The starting design was a 76-residue helical minibinder modelled against a DUF1499 domain-containing protein from Gammaproteobacteria.

Target sequence: MTWPLLRACLIVLLSCAATKTMADERLKPCPESPNCVSSLASGDEHRIAPMSYGGDRATARLRLLAVLSQFENTEIIEDTERYLRVTVTSAVLRFIDDVTFFFDDEKALIQMRSASRSGYYDFGANRRRLEGIRQLYEQQ

Starting binder: DEEEELEELLVQAEILLKKIFSIEDDEDEEEKRQFAITFLRLLSILLEGDIDKEEAIKEMKKFIKPLEEFIEKKKR

Structure prediction before any mutation:
């Protein structure tokens, strides 16, 4: 019977894909171009402060989701216990920015990154977006 | 005034982009494309009202400098 072998192959394939992809891609480094900000970046051009959370991660995650729901042209494309990824699309020409949040329980921080998919410079759009999100998040 | 200064910077950026695209150098086509895409993003930001004129002037000067440096590098 081939069922045990098929099940084992599926489990192995799923395990390999999940472990490598999740570990490597949570918050990618910013490229050199000045259209990316990250709380994990060291250079002033790219650095932005993370957000702090008190209480538990689940409460912080729901609070952040509520903040994100207030923004137009925002689509959540990945949502796990520790990780949120959204896209933000500009109204006129449909430029896409990727916004990523990682809940770092050891530090009680929400690490965050916002980066443009295209172009060389974003005229501060990614930084303005994350600071706007912080303002709403901390206001609650 | 700020309206006049912003218009002058937009004209300057257009002139620099036209000059960049007149340079015959196939190895730099991607960099030229990124400059044009970035200019389109600026226009989108202005049309959407995302920043005021004072901020737009400040950000425009940051965009123009790399355009000038690209042209100067190609003169050598």
């Amino acid at each position: 019977m081939t069922w045990p072998l098929l099940r084992a192959c599926l489990i192995v394939l799923l395990s390999c894909a999940a472990t490598k992809t999740m570990a490597d891609e949570r918050l990618k480094p910013c490229p050199e171009s000045p259209n990316c900000v990250s709380s994990l970046a060291s250079g002033d051009e790219h650095r932005i402060a993370p957000m702090s959370y008190g209480g538990d991660r689940a409460t912080a995650r729901l609070r952040l989701l509520a903040v994100l729901s207030q923004f137009e042209n925002t689509e959540i494309i990945e949502d796990t216990e520790r990780y949120l990824r959204v896209t933000v699309t500009s109204a006129v020409l449909r430029f896409i920015d990727d916004v990523t949040f990682f809940f770092d329980d050891e530090k009680a921080l929400i690490q965050m990154r916002s980066a443009s998919r295209s172009g060389y410079y974003d005229f501060g759009a990614n930084r303005r977006r994350l600071e706007g999100i912080r303002q709403l998040y901390e206001q609650q | 005034d700020e309206e006049e200064e912003l218009e002058e910077l937009l004209v300057q950026a257009e002139i620099l982009l036209k000059k960049i695209f007149s340079i015959e150098d196939d190895e730099d086509e991607e960099e030229k494309r990124q400059f044009a895409i970035t200019f389109l993003r600026l226009l989108s930001i202005l049309l959407e009202g995302d920043i005021d004129k004072e901020e737009a002037i400040k950000e425009m000067k940051k965009f123009i400098k790399p355009l000038e440096e690209f042209i100067e590098k190609k003169k050598r």

The binder's second helix lay across the site. At one end, Q34, I37 and T38 met the target loop running from S118 to Y121. In the middle, R41 reached target D97 and S116, while L42 and I45 rested against target F123. At the far end, S44 and E48 met the target stretch from A91 to F95. The following loop and third helix added contacts with target Y120, Y121, F123 and R128. Below, residues numbered 90 or higher are the target's, and lower ones are the binder's unless marked otherwise.

Every structure and outcome here is a computed prediction, and none was measured in a lab. Each round was compared with the parent, meaning the best design up to that point.

## Round 1: I51->A

I51, in the loop between the second and third helices, leaned against target R128. With I51->A introduced, binding was predicted to weaken sharply.

The variant had no reliable placement on the target, so its contacts could not be read. Isoleucine can cover the hydrocarbon part of an arginine side chain, and alanine was probably too short to do so. The starting design remained the parent.

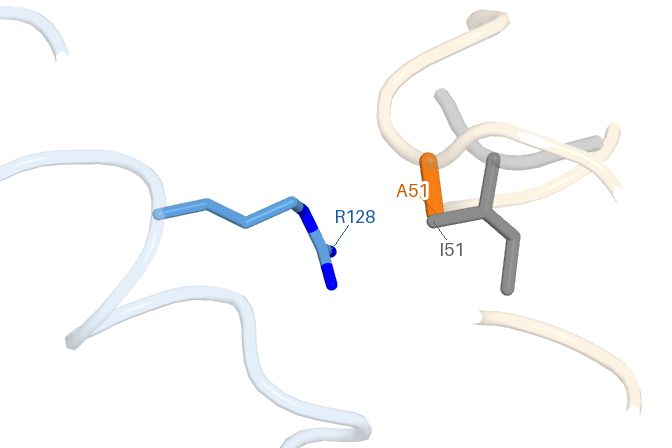
I51->A beside target R128, with the old side chain in gray, the new one in orange and target residues in blue. Only one of the repeated predictions is pictured each time, with dashes for its possible hydrogen bonds; the text follows the consensus of the predictions, so the two can differ.

## Round 2: R41->M

R41, midway along the second helix, formed a salt bridge with target D97, hydrogen-bonded to S116 and touched F95 and D122. It also sat near the like charge of R129. Predicted binding, given R41->M, dropped steeply.

No trustworthy pose emerged. Methionine is long and flexible too, but it cannot pair with an aspartate and is a poor hydrogen-bonding partner. Those losses likely outweighed any relief from repulsion by R129, and the mutation was dropped.

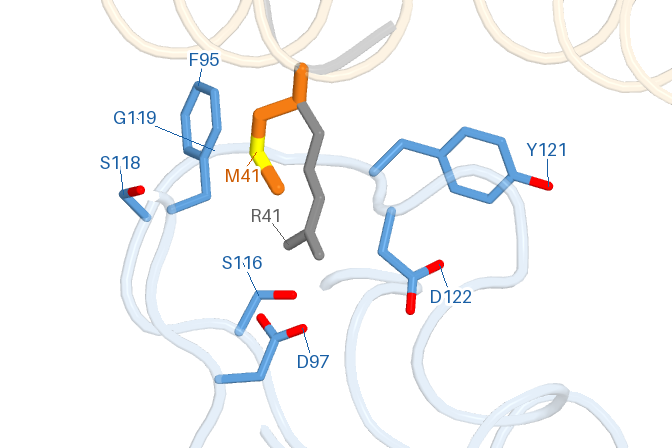
R41->M laid onto the parent's pose, near target F95, D97, S116 and D122.

## Round 3: P66->L

P66, in the third helix, touched target Y120. The sequence containing P66->L was predicted to bind more tightly.

L66 kept the Y120 contact and reached Y121 as well. A larger nonpolar side chain suits a pair of tyrosine rings, and removing a proline may also have made the helix more regular. This variant became the parent.

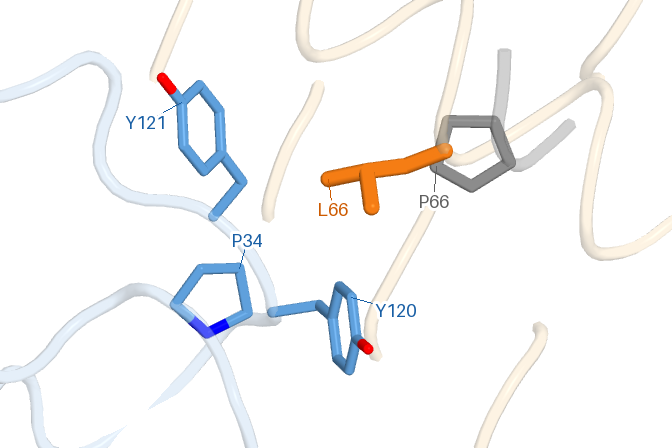
P66->L with target Y120, Y121 and the target's own P34.

## Round 4: R41->K

This round changed R41, the partner of target D97 and S116, to the other strongly basic residue. Once R41->K was introduced, binding was expected to weaken.

K41 still touched F95 and hydrogen-bonded to S116, and it found the backbone of S118. The D97 salt bridge and the D122 contact were gone, however. Positive charge alone was apparently not enough, perhaps because arginine's longer reach and broad tip let it engage D97 and S116 together. The parent kept R41.

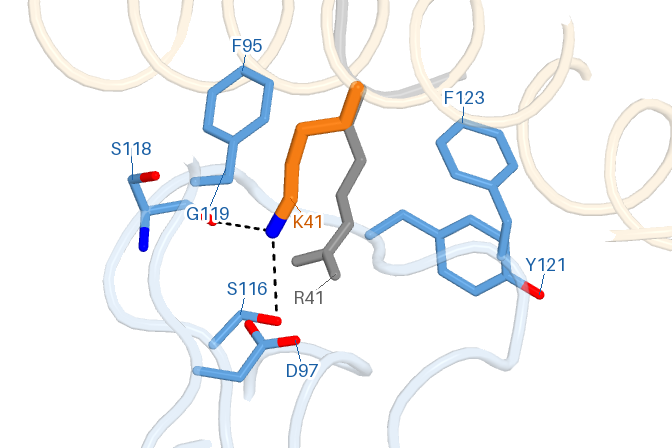
R41->K among target F95, D97, S116 and S118.

## Round 5: L40->D, R41->D and E48->L

All three positions were in the second helix. L40 only grazed target L93 and F95, R41 paired with D97, and E48 lay against A91 and V92, hydrogen-bonding to the V92 backbone. Modelled binding, given these mutations, fell a long way.

The variant could not be placed with confidence. D41 would put a negative charge near D97, which makes it a natural suspect after the earlier changes at that position. Still, the three effects could not be separated, and none of the mutations was kept.

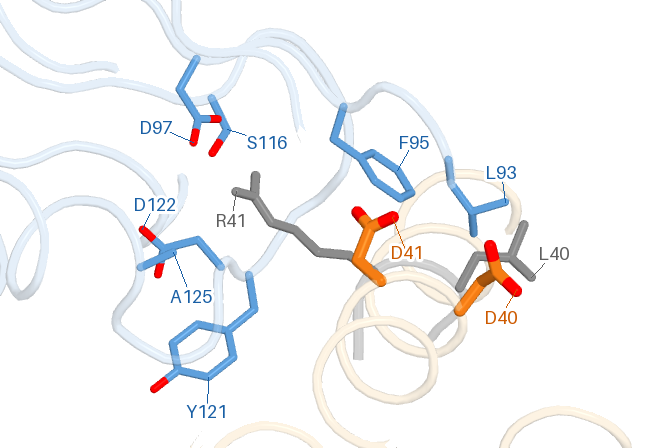
R41->D and L40->D laid onto the parent's pose, near target L93, F95, D97 and S116.

## Round 6: E48->Q

E48, at the end of the second helix, contacted target A91 and V92 and accepted a hydrogen bond from the V92 backbone. The sequence containing E48->Q bound more loosely in the prediction.

Q48 lost that bond and only brushed the two residues. Glutamine is nearly the same shape as glutamate but is a weaker acceptor for a backbone NH, and it may have held this loop less closely as a result. E48 stayed.

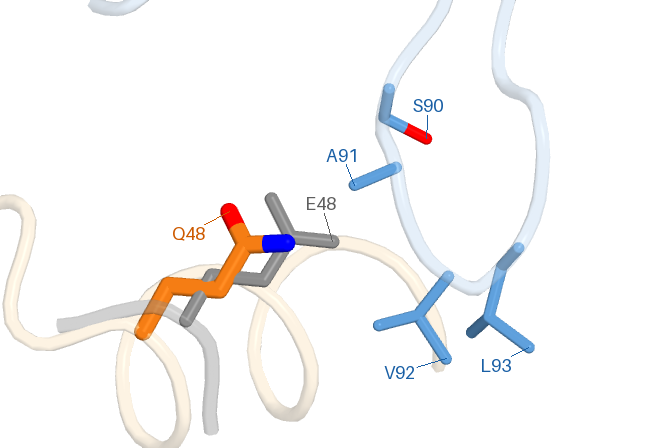
E48->Q beside target S90, A91, V92 and L93.

## Round 7: I37->L, S44->N and I45->V

Along the second helix, I37 sat against target F95, S118 and G119, S44 against L93 and F95, and I45 against F123. With all three mutations introduced, binding was predicted to weaken greatly.

N44 kept its neighbours and added a hydrogen bond to the L93 backbone. L37 made only glancing contact with its former partners, and V45 left F123 and merely grazed R128. The lost nonpolar contact probably outweighed the new bond, although no single mutation could be blamed. Substitutions that look conservative can still spoil a close fit. The parent was unchanged.

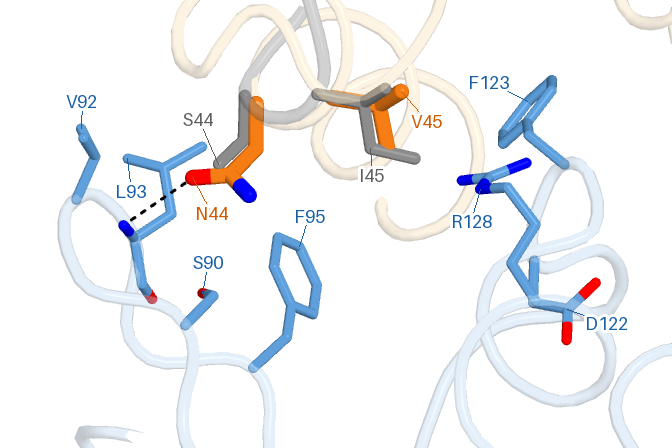
S44->N and I45->V near target L93, F95, F123 and R128.

## Round 8: K62->W

K62, in the third helix, lay along target Y121. Computed binding, given K62->W, went down.

W62 touched both Y121 and F123, but the binder shifted on the target. S44 and E48 gained contacts with S90, while Q34 and T38 lost hydrogen bonds to the G119 and Y120 backbone, and F35 came off Y120. The bulky ring seems to have gained local contact at the expense of the grip on that loop. K62 was retained.

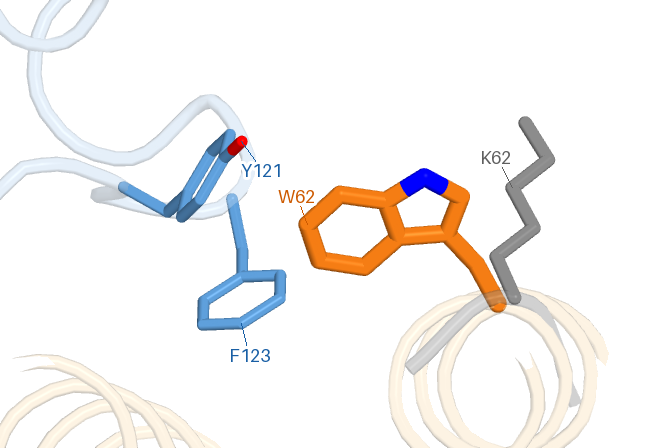
K62->W with target Y121 and F123, the old binder laid onto the new pose.

## Round 9: T38->S

T38, in the second helix, hydrogen-bonded to the backbone of target Y120 and Y121 and touched Y121 and F123. The sequence containing T38->S was computed to bind more tightly.

S38 preserved all of those contacts. Elsewhere, Q34 gained a backbone-to-backbone hydrogen bond with Y120, and R41 lost its contact with D122. Serine keeps the hydroxyl and sheds a methyl group, which may have let the helix settle closer to the loop. This became the new parent, carrying both S38 and L66.

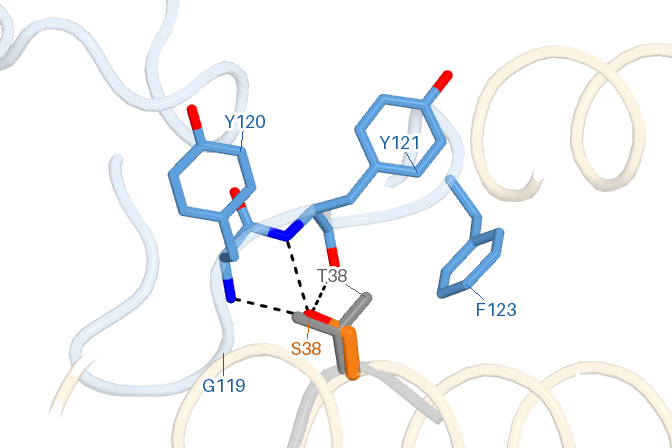
T38->S with target G119, Y120, Y121 and F123, the old binder laid onto the new pose.

## Round 10: L42->K, I45->V and E48->Q

L42 and I45 both rested on target F123, and E48 hydrogen-bonded to the backbone of A91 and V92. When these three mutations were introduced, the expected binding was much weaker.

K42 still touched F123, but V45 had no lasting target contact and Q48 kept only a touch on V92. S38 also stopped nestling against Y121 and F123, and I51 came off R128. E48->Q had already been unfavorable alone, and a charge and a shorter side chain around F123 plausibly added to the cost. The set was discarded.

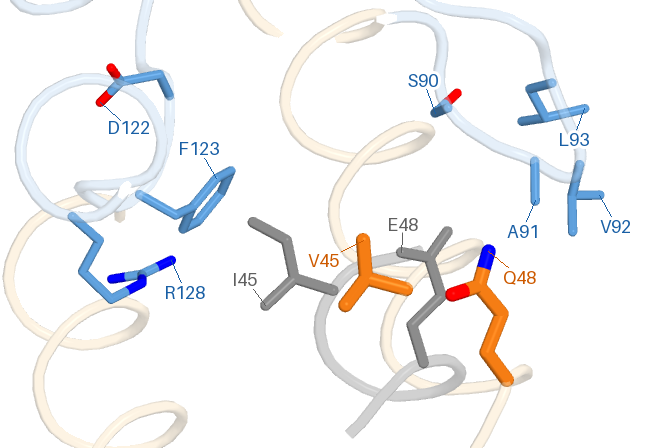
E48->Q and I45->V near target A91, V92, F123 and R128.

## Round 11: R33->E, F35->R and E48->I

Near the start of the second helix, R33 had no consistent target contact and F35 touched target Y120. At the other end, E48 held the backbone of A91 and V92. Predicted binding, given these mutations, stayed about level.

E33 remained clear of the target, R35 still touched Y120, and I48 lay against V92 without the hydrogen bonds. Q34 lost some contact with Y120. Nonpolar contact from isoleucine may have stood in for glutamate's bonds, or the other mutations may have offset a loss. Either way, glutamate was not indispensable in this combination. The parent stayed as it was.

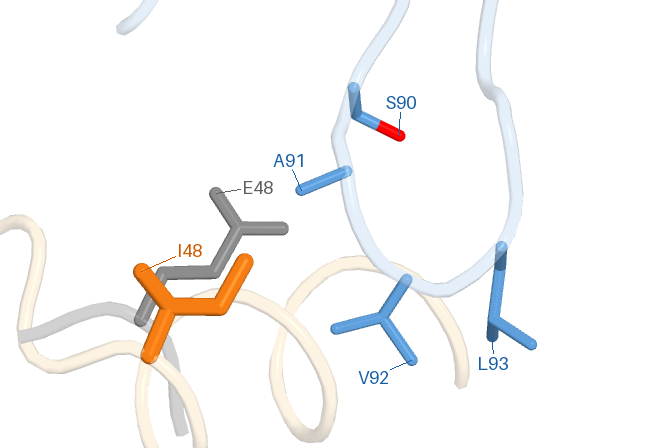
E48->I beside target S90, A91, V92 and L93.

## Round 12: L10->I, F21->D and L42->K

L10 and F21, in the first helix, made no regular contact with the target, while L42 rested on F123. The sequence containing all three mutations was predicted to bind far more loosely.

I10 and D21 stayed away from the target, and K42 still reached F123. R41 regained D122, and S38 lost F123. These small changes did not explain so large a drop. A charge beside the F123 ring may have been costly, or F21->D may have disturbed the binder's own fold. Nothing was carried forward.

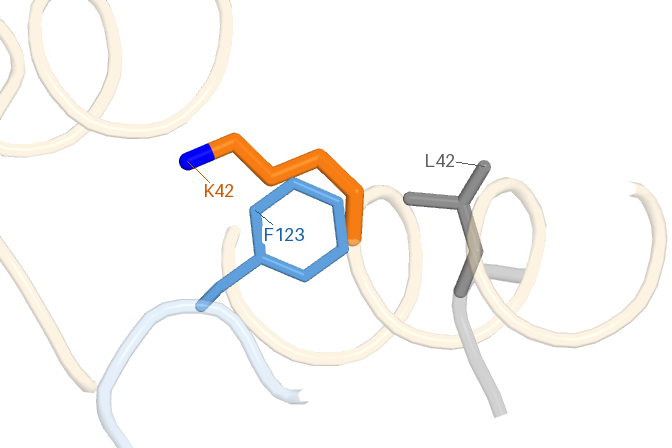
L42->K against target F123.

## Round 13: L40->F

L40, in the second helix, only skimmed target L93 and F95. With L40->F introduced, binding was expected to stay about the same.

F40 made equally light contact with the same residues. The position probably lay too far toward the rim of the interface for a larger ring to help. The parent kept L40.

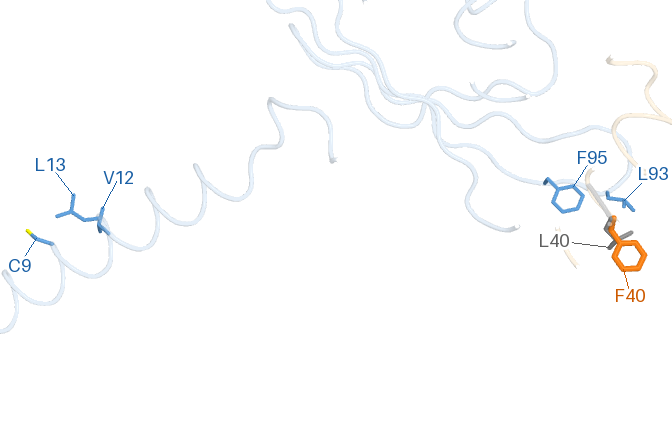
L40->F near target L93 and F95 and the target's C9, V12 and L13.

## Round 14: Q34->P, F35->H and L43->I

Q34 touched target G119 and Y120, hydrogen-bonding to the G119 backbone and, through its own backbone, to that of Y120. F35 lay against Y120, and L43 had no stable target contact. Modelled binding, given these mutations, rose.

The binder's new P34 gave up the bond to G119 but still touched both residues and kept the backbone bond with Y120. H35 stayed on Y120, I43 remained off the target, and S38 lost its F123 contact. The contacts offered no clear explanation. Proline is often accommodated near the start of a helix and might have stiffened this one usefully, but no mutation was isolated. All three went into the new parent.

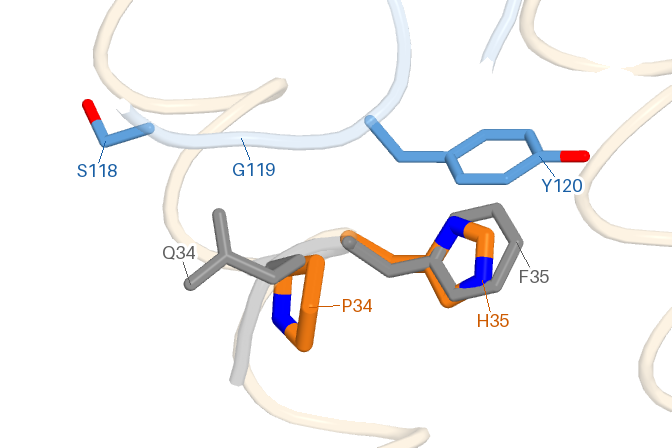
Q34->P and F35->H beside target S118, G119 and Y120.

## Round 15: L42->Q

L42 sat against the ring of target F123. The sequence containing L42->Q was expected to bind more loosely.

Q42 still touched F123, so the difference was probably chemical, since a polar amide is a poorer partner than leucine for a nonpolar ring. That reading also fits the two variants containing K42, although those carried other mutations. L42 was kept.

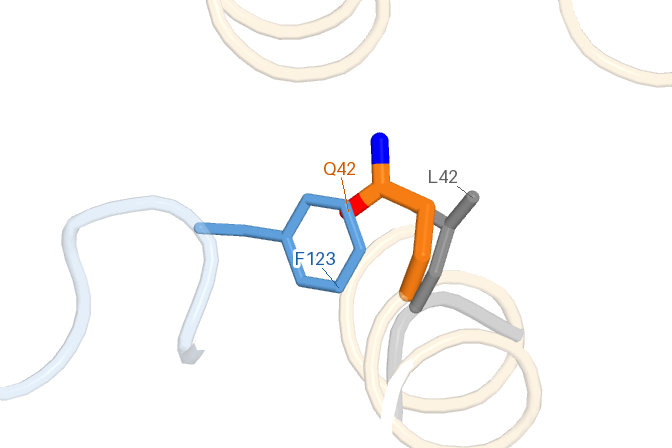
L42->Q against target F123.

## Round 16: I71->L

I71, late in the third helix, had no persistent contact with the target. With I71->L introduced, predicted binding was essentially unchanged.

L71 did not engage the target either, and a similar nonpolar residue away from the interface presumably had little to alter. The parent was retained.

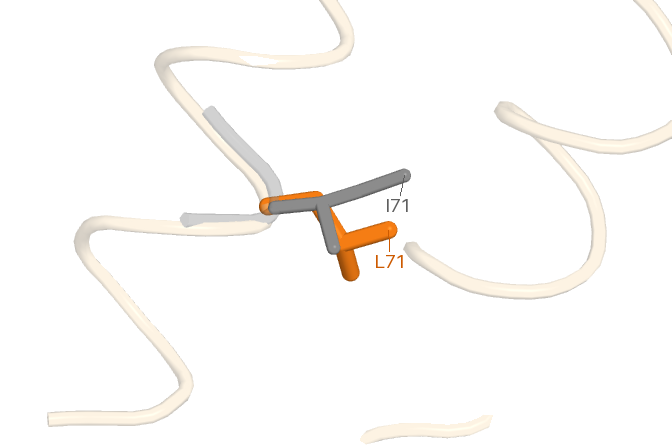
I71->L, with no target residue close enough to be drawn.

## The final design and what the target wants

The best design came from round 14 and carried Q34->P, F35->H, T38->S, L43->I and P66->L. It was predicted to bind far better than the starting design, with a confidently modelled interface.

Final binder: DEEEELEELLVQAEILLKKIFSIEDDEDEEEKRPHAISFLRLISILLEGDIDKEEAIKEMKKFIKLLEEFIEKKKR

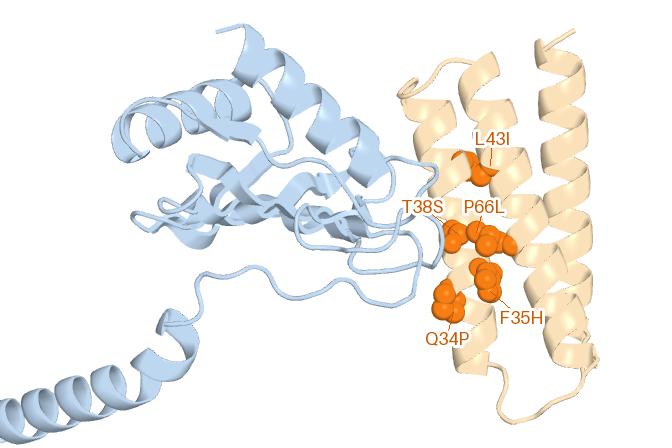
The whole final complex, with the target in pale blue, the binder in pale orange and the side chains that differ from the start as orange spheres.

The predictions favored arginine at position 41, reaching target D97 and S116. Even lysine fell short there, and methionine was much worse. Around target F123 they favored the nonpolar L42 and I45. Glutamine at 42 was unfavorable, while lysine at 42 and valine at 45 appeared only in combinations that fared badly. Position 51 did far better with isoleucine than alanine against target R128, which also formed a salt bridge with E55.

Along the target's G119 to Y121 loop, the predictions favored a close approach, with a small hydroxyl side chain at 38 bonding to the backbone and leucine at 66 covering both tyrosines. P34 and H35 suited this end, though they were tested only as a group with I43. At the other end, glutamate at 48 was preferred over glutamine, and isoleucine was tolerated in one combination. Swaps between nonpolar residues at 40 and 71 made little difference.

The things to avoid, by these predictions, were losing the D97 salt bridge, putting polar side chains against F123 at position 42, trimming the contact with R128, and adding bulk at 62 that moves the binder off the tyrosine loop.